Designing a minibinder against a RimJ/RimL family N-acetyltransferase

A tyrosine sits at the heart of this site, on a strand of the target, with glutamates nearby and a loop rich in greasy side chains alongside. It belongs to a RimJ/RimL family protein N-acetyltransferase from Novosphingobium. Every structure and binding effect we discuss is predicted; none is measured.

Here is the target sequence: MAACVAVAAEEELTVDAIHTDRLTLRAFREDDAQDLLGYLHQPGASCFLSMKLDDLPAARAAAIKRSSEPDTYALEHHPSGRVIGEVFGHLEPPDTFSIAWMIHPDFAGQGLAHEAAKAIVDHLFQQRDVRRVYAYVETDNLPSQRLCARLGMRQEGLFKEFISFENDAAGKPIYVDTMQFALLKKEWAAA

And here is our 63-residue starting binder: EEKSYELQGEHETTNADGEKVITFAFKETIDGKSKAKMAKVTRPADEDFTIDKVDFDNIHTYF

This is the structural model for those sequences.
């Protein structure tokens, strides 16, 4: 004899998948760990140094953690069959969303980060009632600045010596200048 | 597991309702590994902002 008790509706509203020409943007899974290690073992930019993964056990834990984050998307690359990066972010109530992206250095320069970021931005404006999307970009990260421009984002801020991701050889923090780019739904719709 | 937070920077904006929003940048260290994190606090018009208003359970990665 078994009693079936109605389970309270569990709210988990995530996009299971967003498809582009070369990518499927989806939730992470534990078995993405090897590919995750591939792009976080030697991060290509200083802002990602805090995400460095030393080994597969660390990558498996990181994949599991990402799999529970509703706004973190693995970039599954169709031609290679690999996860080659991610787009992630946060909803800031009521309707502002911050985004960030990273891509495996061997896949850089192929328009894949732009393809992924555009897909997420389109999704946020079309499906999620987002009004404003923004991103932080270091002043020396020219590829990400160009990507922001290609998305139609405007620079709205420059914060001098805002954050430190690493220390110099003497142990002193190295502070970097950080830009903020933003895009409004109305600007996106007019483009 | 020990978490520590080191304030690194801040900037202030004004939202559409005229409220002050302070963004705090931190270095979060957990078991010797550090990440850059941010928290945002909306300031009521006549309340002083301090770091002790930060909800450390709601700190996010923005980079």
């Amino acid at each position: 004899m078994a009693a079936c008790v109605a389970v309270a509706a569990e709210e988990e509203l995530t996009v299971d998948a967003i498809h582009t020409d070369r990518l499927t943007l989806r939730a992470f899974r534990e078995d993405d760990a090897q590919d995750l290690l591939g792009y976080l073992h030697q991060p290509g930019a200083s802002c990602f140094l805090s995400m460095k993964l030393d080994d597969l056990p660390a990558a498996r834990a990181a994949a599991i953690k990402r799999s529970s984050e509703p706004d973190t998307y693995a970039l599954e690359h169709h031609p290679s069959g690999r996860v080659i990066g991610e787009v992630f972010g946060h909803l800031e109530p009521p309707d502002t969303f911050s985004i960030a992206w990273m891509i495996h250095p061997d896949f850089a320069g192929q328009g894949l980060a732009h393809e992924a970021a555009k897909a997420i931005v389109d999704h946020l404006f079309q499906q999620r009632d987002v009004r404003r999307v923004y991103a932080y970009v270091e002043t020396d990260n020219l590829p990400s600045q160009r990507l922001c421009a290609r998305l139609g984002m405007r620079q709205e801020g420059l914060f001098k010596e805002f954050i430190s991701f690493e220390n110099d050889a003497a142990g002193k923090p190295i502070y970097v200048d950080t830009m903020q780019f933003a895009l409004l739904k109305k600007e996106w719709a007019a483009a | 597991e020990e978490k520590s937070y080191e304030l690194q920077g801040e900037h202030e904006t004004t939202n559409a309702d005229g409220e002050k929003v302070i963004t705090f940048a931190f270095k979060e260290t957990i078991d010797g590994k550090s990440k850059a994190k941010m928290a945002k606090v909306t300031r009521p018009a006549d309340e002083d902002f301090t770091i002790d208003k930060v909800d450390f359970d709601n700190i996010h990665t923005y980079f």

That tyrosine is the target's Tyr136, and the loop includes its Phe162, Ile163, Ser164 and Phe165. The binder meets this surface with three strands and its C-terminal tail. At each step a script makes one or two swaps in the best design so far, the incumbent.

Step 1. For binding to the target, T61N+F63V is predicted to be harmful. In the binder's tail, Thr61 only grazes the target's Met51 and Phe88, while Phe63 nestles against Cys47, Tyr136, Ile163, Phe165 and Thr178. The variant has no reliable pose. Valine probably cannot fill the space of an aromatic ring, though Asn61 may share the blame. We keep the starting design.

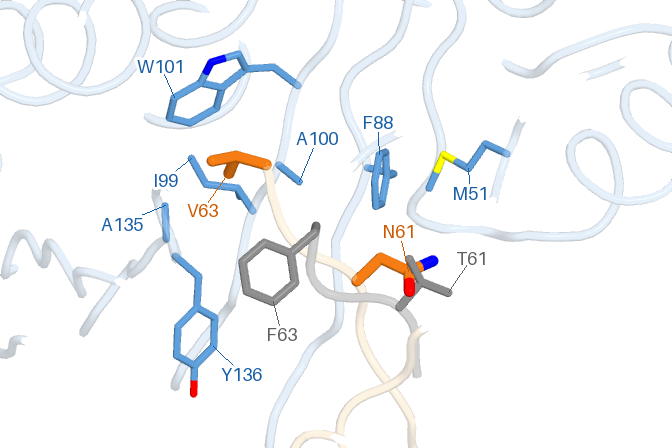
T61N+F63V laid onto the earlier pose near the target's Met51, Phe88 and Tyr136, with old side chains gray, new ones orange and target residues blue. In every panel, a dashed line is a polar contact in that particular model; the text counts only contacts that most of the models share.

Step 2. For E10H, the computation gives tighter binding. On the binder's first strand, glutamate and histidine alike just brush the target's Phe162, so the local contacts don't explain the gain. Elsewhere, the binder's Lys40 gains a salt bridge to the target's Glu92 and moves its hydrogen bond from Tyr136 to Tyr134, while the tail's Tyr62 and Phe63 come off Tyr136. The His10 design becomes the incumbent.

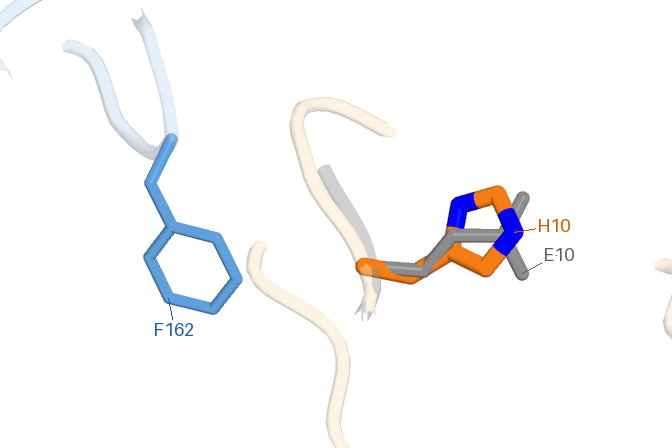
E10H beside the target's Phe162.

Step 3. The binder with Q8M+M38K should, by prediction, bind far less avidly than the incumbent. Gln8, on the first strand, hydrogen-bonds to the backbone of the target's Ser164 and rests against that serine and Tyr175. Met38, on the third strand, lies against the target's Tyr136 and Phe162. No dependable pose emerges. Methionine cannot reproduce glutamine's hydrogen bond, and lysine puts a charge beside aromatic rings, but we cannot separate their effects. We keep neither.

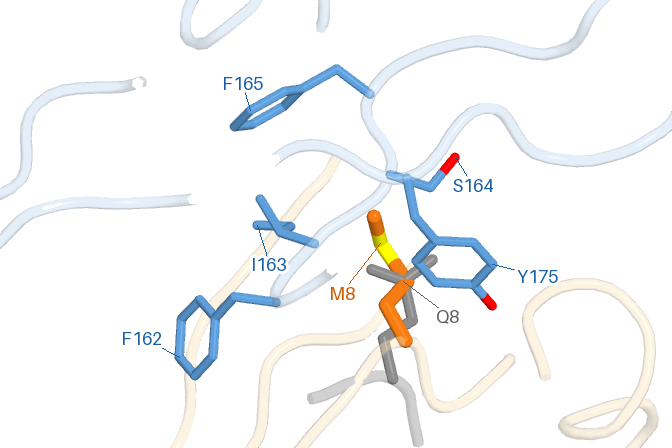
Q8M laid onto the earlier pose, with the target's Ser164 and Tyr175.

Step 4. With Q8M+T23V, predicted binding heads sharply downward. Thr23, on the binder's second strand, lies at the fringe of the target's Tyr136 and Phe162, and valine replaces its hydroxyl with a methyl. The placement is again uncertain. Losing Gln8 is the common thread with step 3, which suggests, without proving, that its hydrogen bond matters. The incumbent stays.

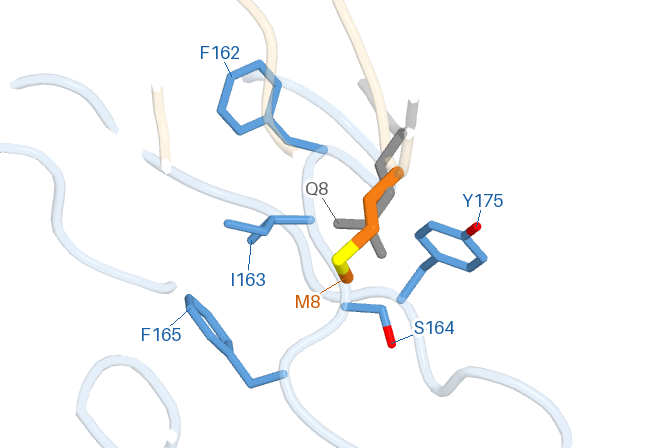
Q8M laid onto the earlier pose, facing the target's loop from Phe162 to Phe165.

Step 5. K35R+M38K is predicted to do serious harm to binding. Lys35, on the binder's third strand, leans on Ser50 in a target helix. Arginine keeps the charge but ends in a broad, flat group, and Met38 again gives up its uncharged contact with the target's Tyr136 and Phe162. With no trustworthy pose, either swap could be responsible, and we discard both.

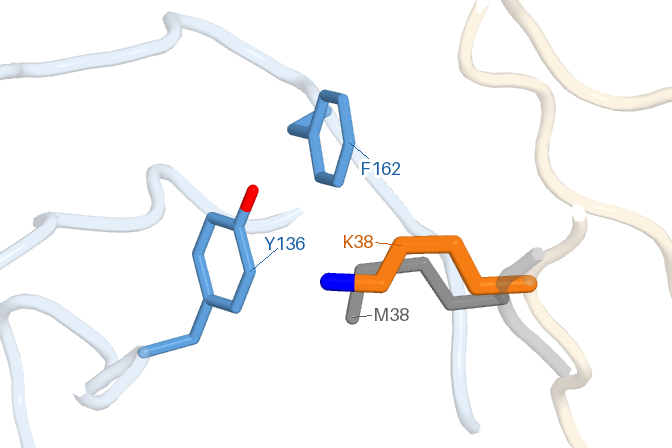
M38K laid onto the earlier pose, next to the target's Tyr136 and Phe162.

Step 6. Computed for T23V+K35R: much weaker binding. The binder's Thr23 was hardly engaged with the target's Tyr136 and Phe162, and Lys35 was resting on Ser50; where their replacements sit is unclear. Arg35 has now appeared with two different partners and the same result, which casts suspicion on it. The incumbent is unchanged.

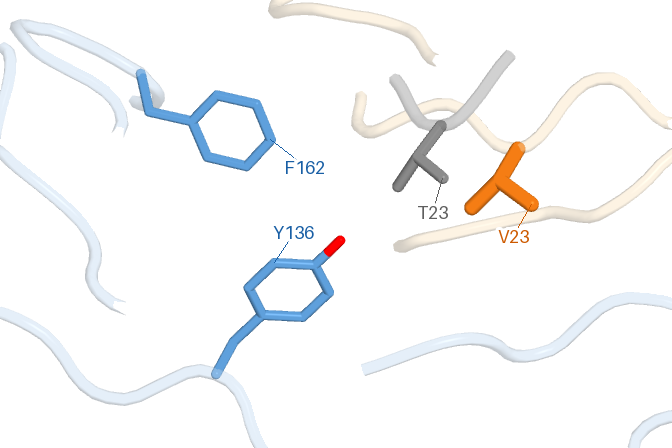
T23V with the target's Tyr136 and Phe162.

Step 7. We expect the binder with A36E+K37I to bind far less avidly than the incumbent. On the third strand, Ala36 tucks against the target's Ile163 and Phe165, while Lys37 only skims Ile163. The variant finds no convincing placement. Pushing a carboxylate into that greasy spot is plausibly costly, although Ile37 may contribute too. Both swaps are dropped.

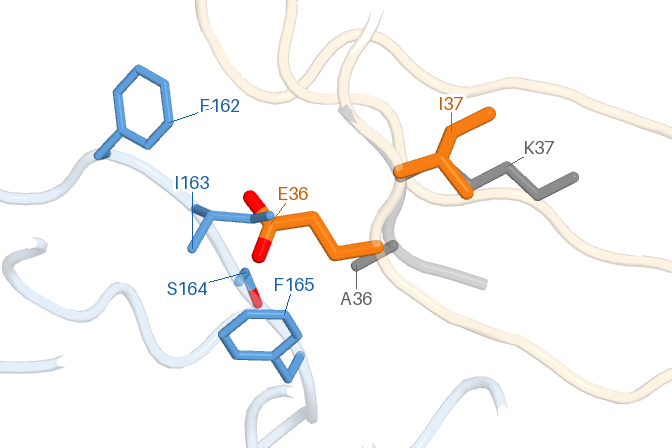
A36E+K37I laid onto the earlier pose, by the target's Ile163 and Phe165.

Step 8. For K40V, the predicted direction is steeply down. The binder's Lys40 reaches from the third strand to form a salt bridge with the target's Glu92 and a hydrogen bond with Tyr134. Valine, short and uncharged, can make neither, which likely explains why no credible pose remains. We keep the lysine.

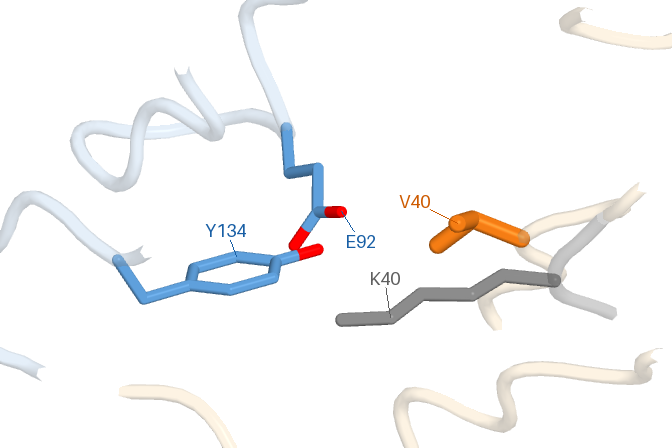
K40V with the target's Glu92 and Tyr134.

Step 9. K35R on its own is predicted to be very harmful to binding. The binder's Lys35 contact with the target's Ser50 looks modest, yet arginine leaves the complex without a reliable pose. Perhaps its wider tip fits poorly there. This swap could by itself account for steps 5 and 6, so those say little about its partners. Lys35 stays.

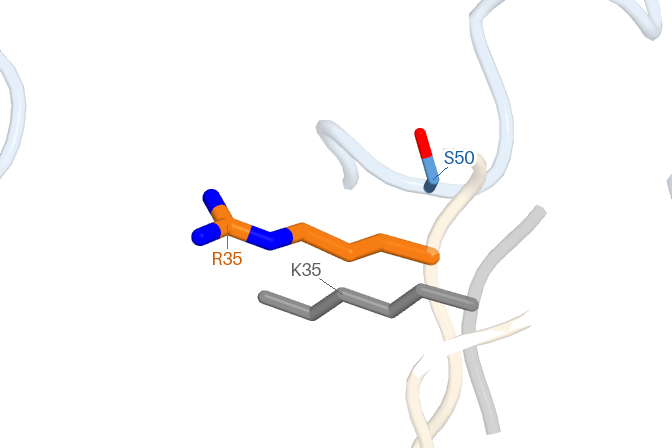
K35R laid onto the earlier pose, beside the target's Ser50.

Step 10. For H11K+K35N, the computation gives much weaker binding. His11, on the binder's first strand, hydrogen-bonds to the target's Tyr136 and sits against Phe159 and Phe162. Lysine removes that ring, while asparagine at 35 is shorter and uncharged and may no longer reach the target's Ser50. The pose is unresolved, and we cannot divide the blame. Neither swap survives.

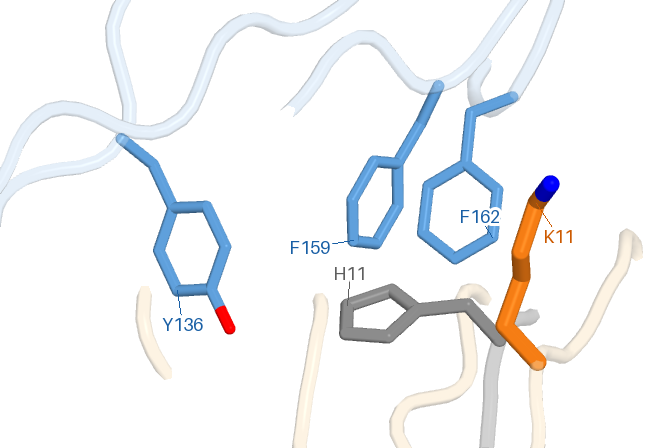
H11K among the target's Tyr136, Phe159 and Phe162.

Step 11. The binder with A36L is expected to bind far less avidly than the incumbent. Leucine matches the greasy character of the target's Ile163 and Phe165, which Ala36 touches, yet no settled pose results. Taken with step 7, this suggests a space too tight for a larger side chain, whatever its polarity. We retain alanine.

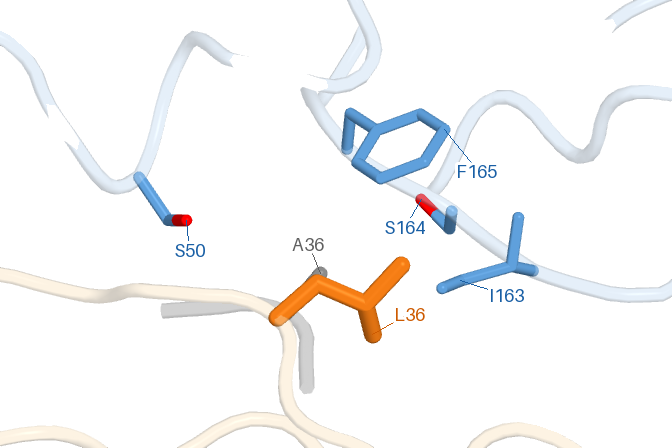
A36L laid onto the earlier pose, against the target's Ile163 and Phe165.

Step 12. With T23V+M38K, predicted binding moves upward. The binder's Val23 now presses on the target's Tyr136 and Phe162, which threonine only grazed. Lys38 keeps methionine's contacts with those rings, adds Ile163, and forms a salt bridge with Glu138. Lysine seems to suit this spot because its stem is greasy and its tip charged.

Elsewhere in the binder, Lys35 gains a hydrogen bond to the backbone of the target's Ser50, Tyr62 returns to Tyr136, and Phe63 meets Phe48. His11 loses its hydrogen bond to Tyr136 and its contact with Phe162. Both swaps have so far appeared only alongside Q8M or K35R; together, they give us a new incumbent.

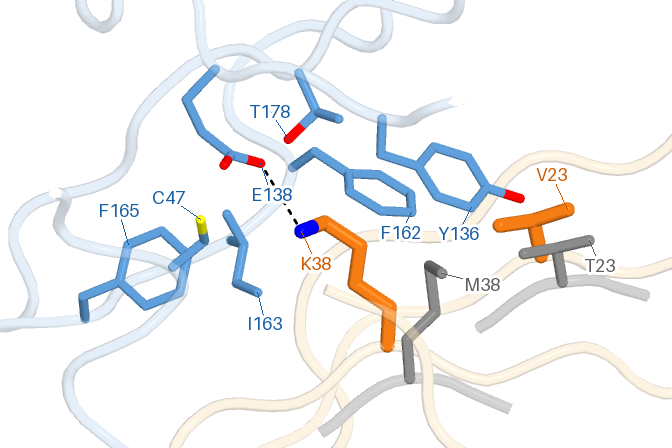
T23V+M38K with the target's Tyr136, Glu138, Phe162 and Ile163.

Step 13. For binding, K38P is predicted to be severely harmful. Proline cannot span the target's Tyr136, Phe162 and Ile163 or pair with Glu138 as Lys38 does. It also lacks a backbone NH and may distort the binder's third strand. There is no dependable pose, and Lys38 remains.

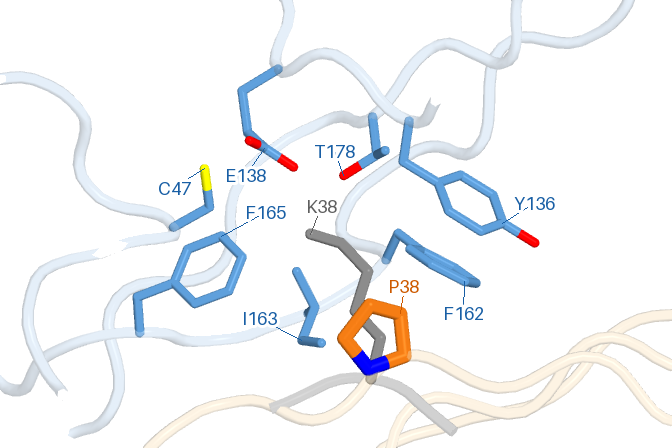
K38P near the target's Tyr136, Glu138 and Phe162.

Step 14. Computed for H10E: tighter binding. This reverses step 2, and the binder's residue 10 still makes only glancing contact with the target's Phe162. The contacts don't explain it. Each direction has won in a different background, so we should draw no general preference here. Glu10 is carried forward.

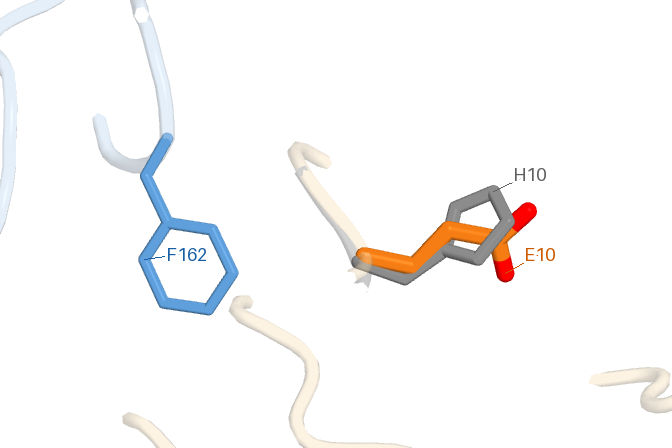
H10E next to the target's Phe162.

Step 15. The binder with K38M should bind far less avidly than the incumbent, according to the prediction. Methionine could still cover the target's Tyr136 and Phe162, but it cannot form the salt bridge to Glu138, and the pose becomes uncertain. This isolates Lys38: with Val23 present, it matters greatly, probably through its charge. Whether Val23 is also needed remains untested. The incumbent holds.

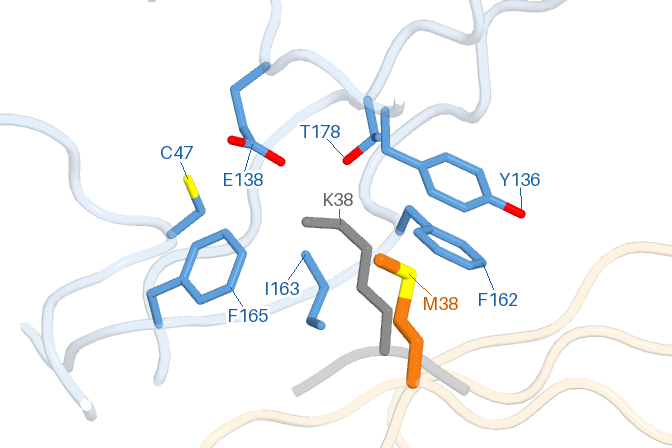
K38M with the target's Tyr136, Glu138 and Phe162.

Our best design is therefore the one from step 14, which differs from the start only by T23V+M38K. Its modelled interface is confident, and its predicted binding is far better than the start's.

Here is its sequence: EEKSYELQGEHETTNADGEKVIVFAFKETIDGKSKAKKAKVTRPADEDFTIDKVDFDNIHTYF

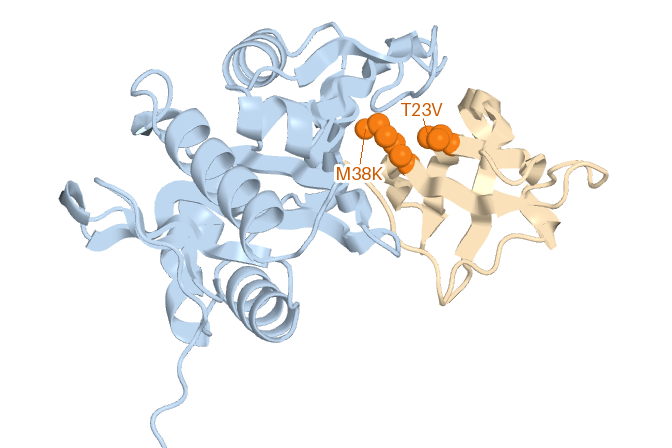
The final complex, with the target pale blue, the binder pale orange and the side chains changed from the start as orange spheres.

So what does this target want? The predictions favor nonpolar cover for its Tyr136 and Phe162, supplied by the binder's Val23 and the stem of Lys38, with Ala25 against Phe162 and Ile163. They favor long, positive side chains at binder positions 38 and 40, pairing with the target's Glu138 and Glu92. They also favor lysine at 35, by the target's Ser50, and a small residue at 36, against Ile163 and Phe165.

With less direct evidence, they favor keeping the binder's Gln8 bonded to the Ser164 backbone, His11 against Phe159, and the aromatic tail. There, His60 and Tyr62 hydrogen-bond to the target's His90 and Glu92, and Phe63 ends up against Phe48, Met51 and Phe88. What the predictions advise against is bulk at binder position 36, arginine at 35, proline at 38, and taking the charge away from 38 or 40.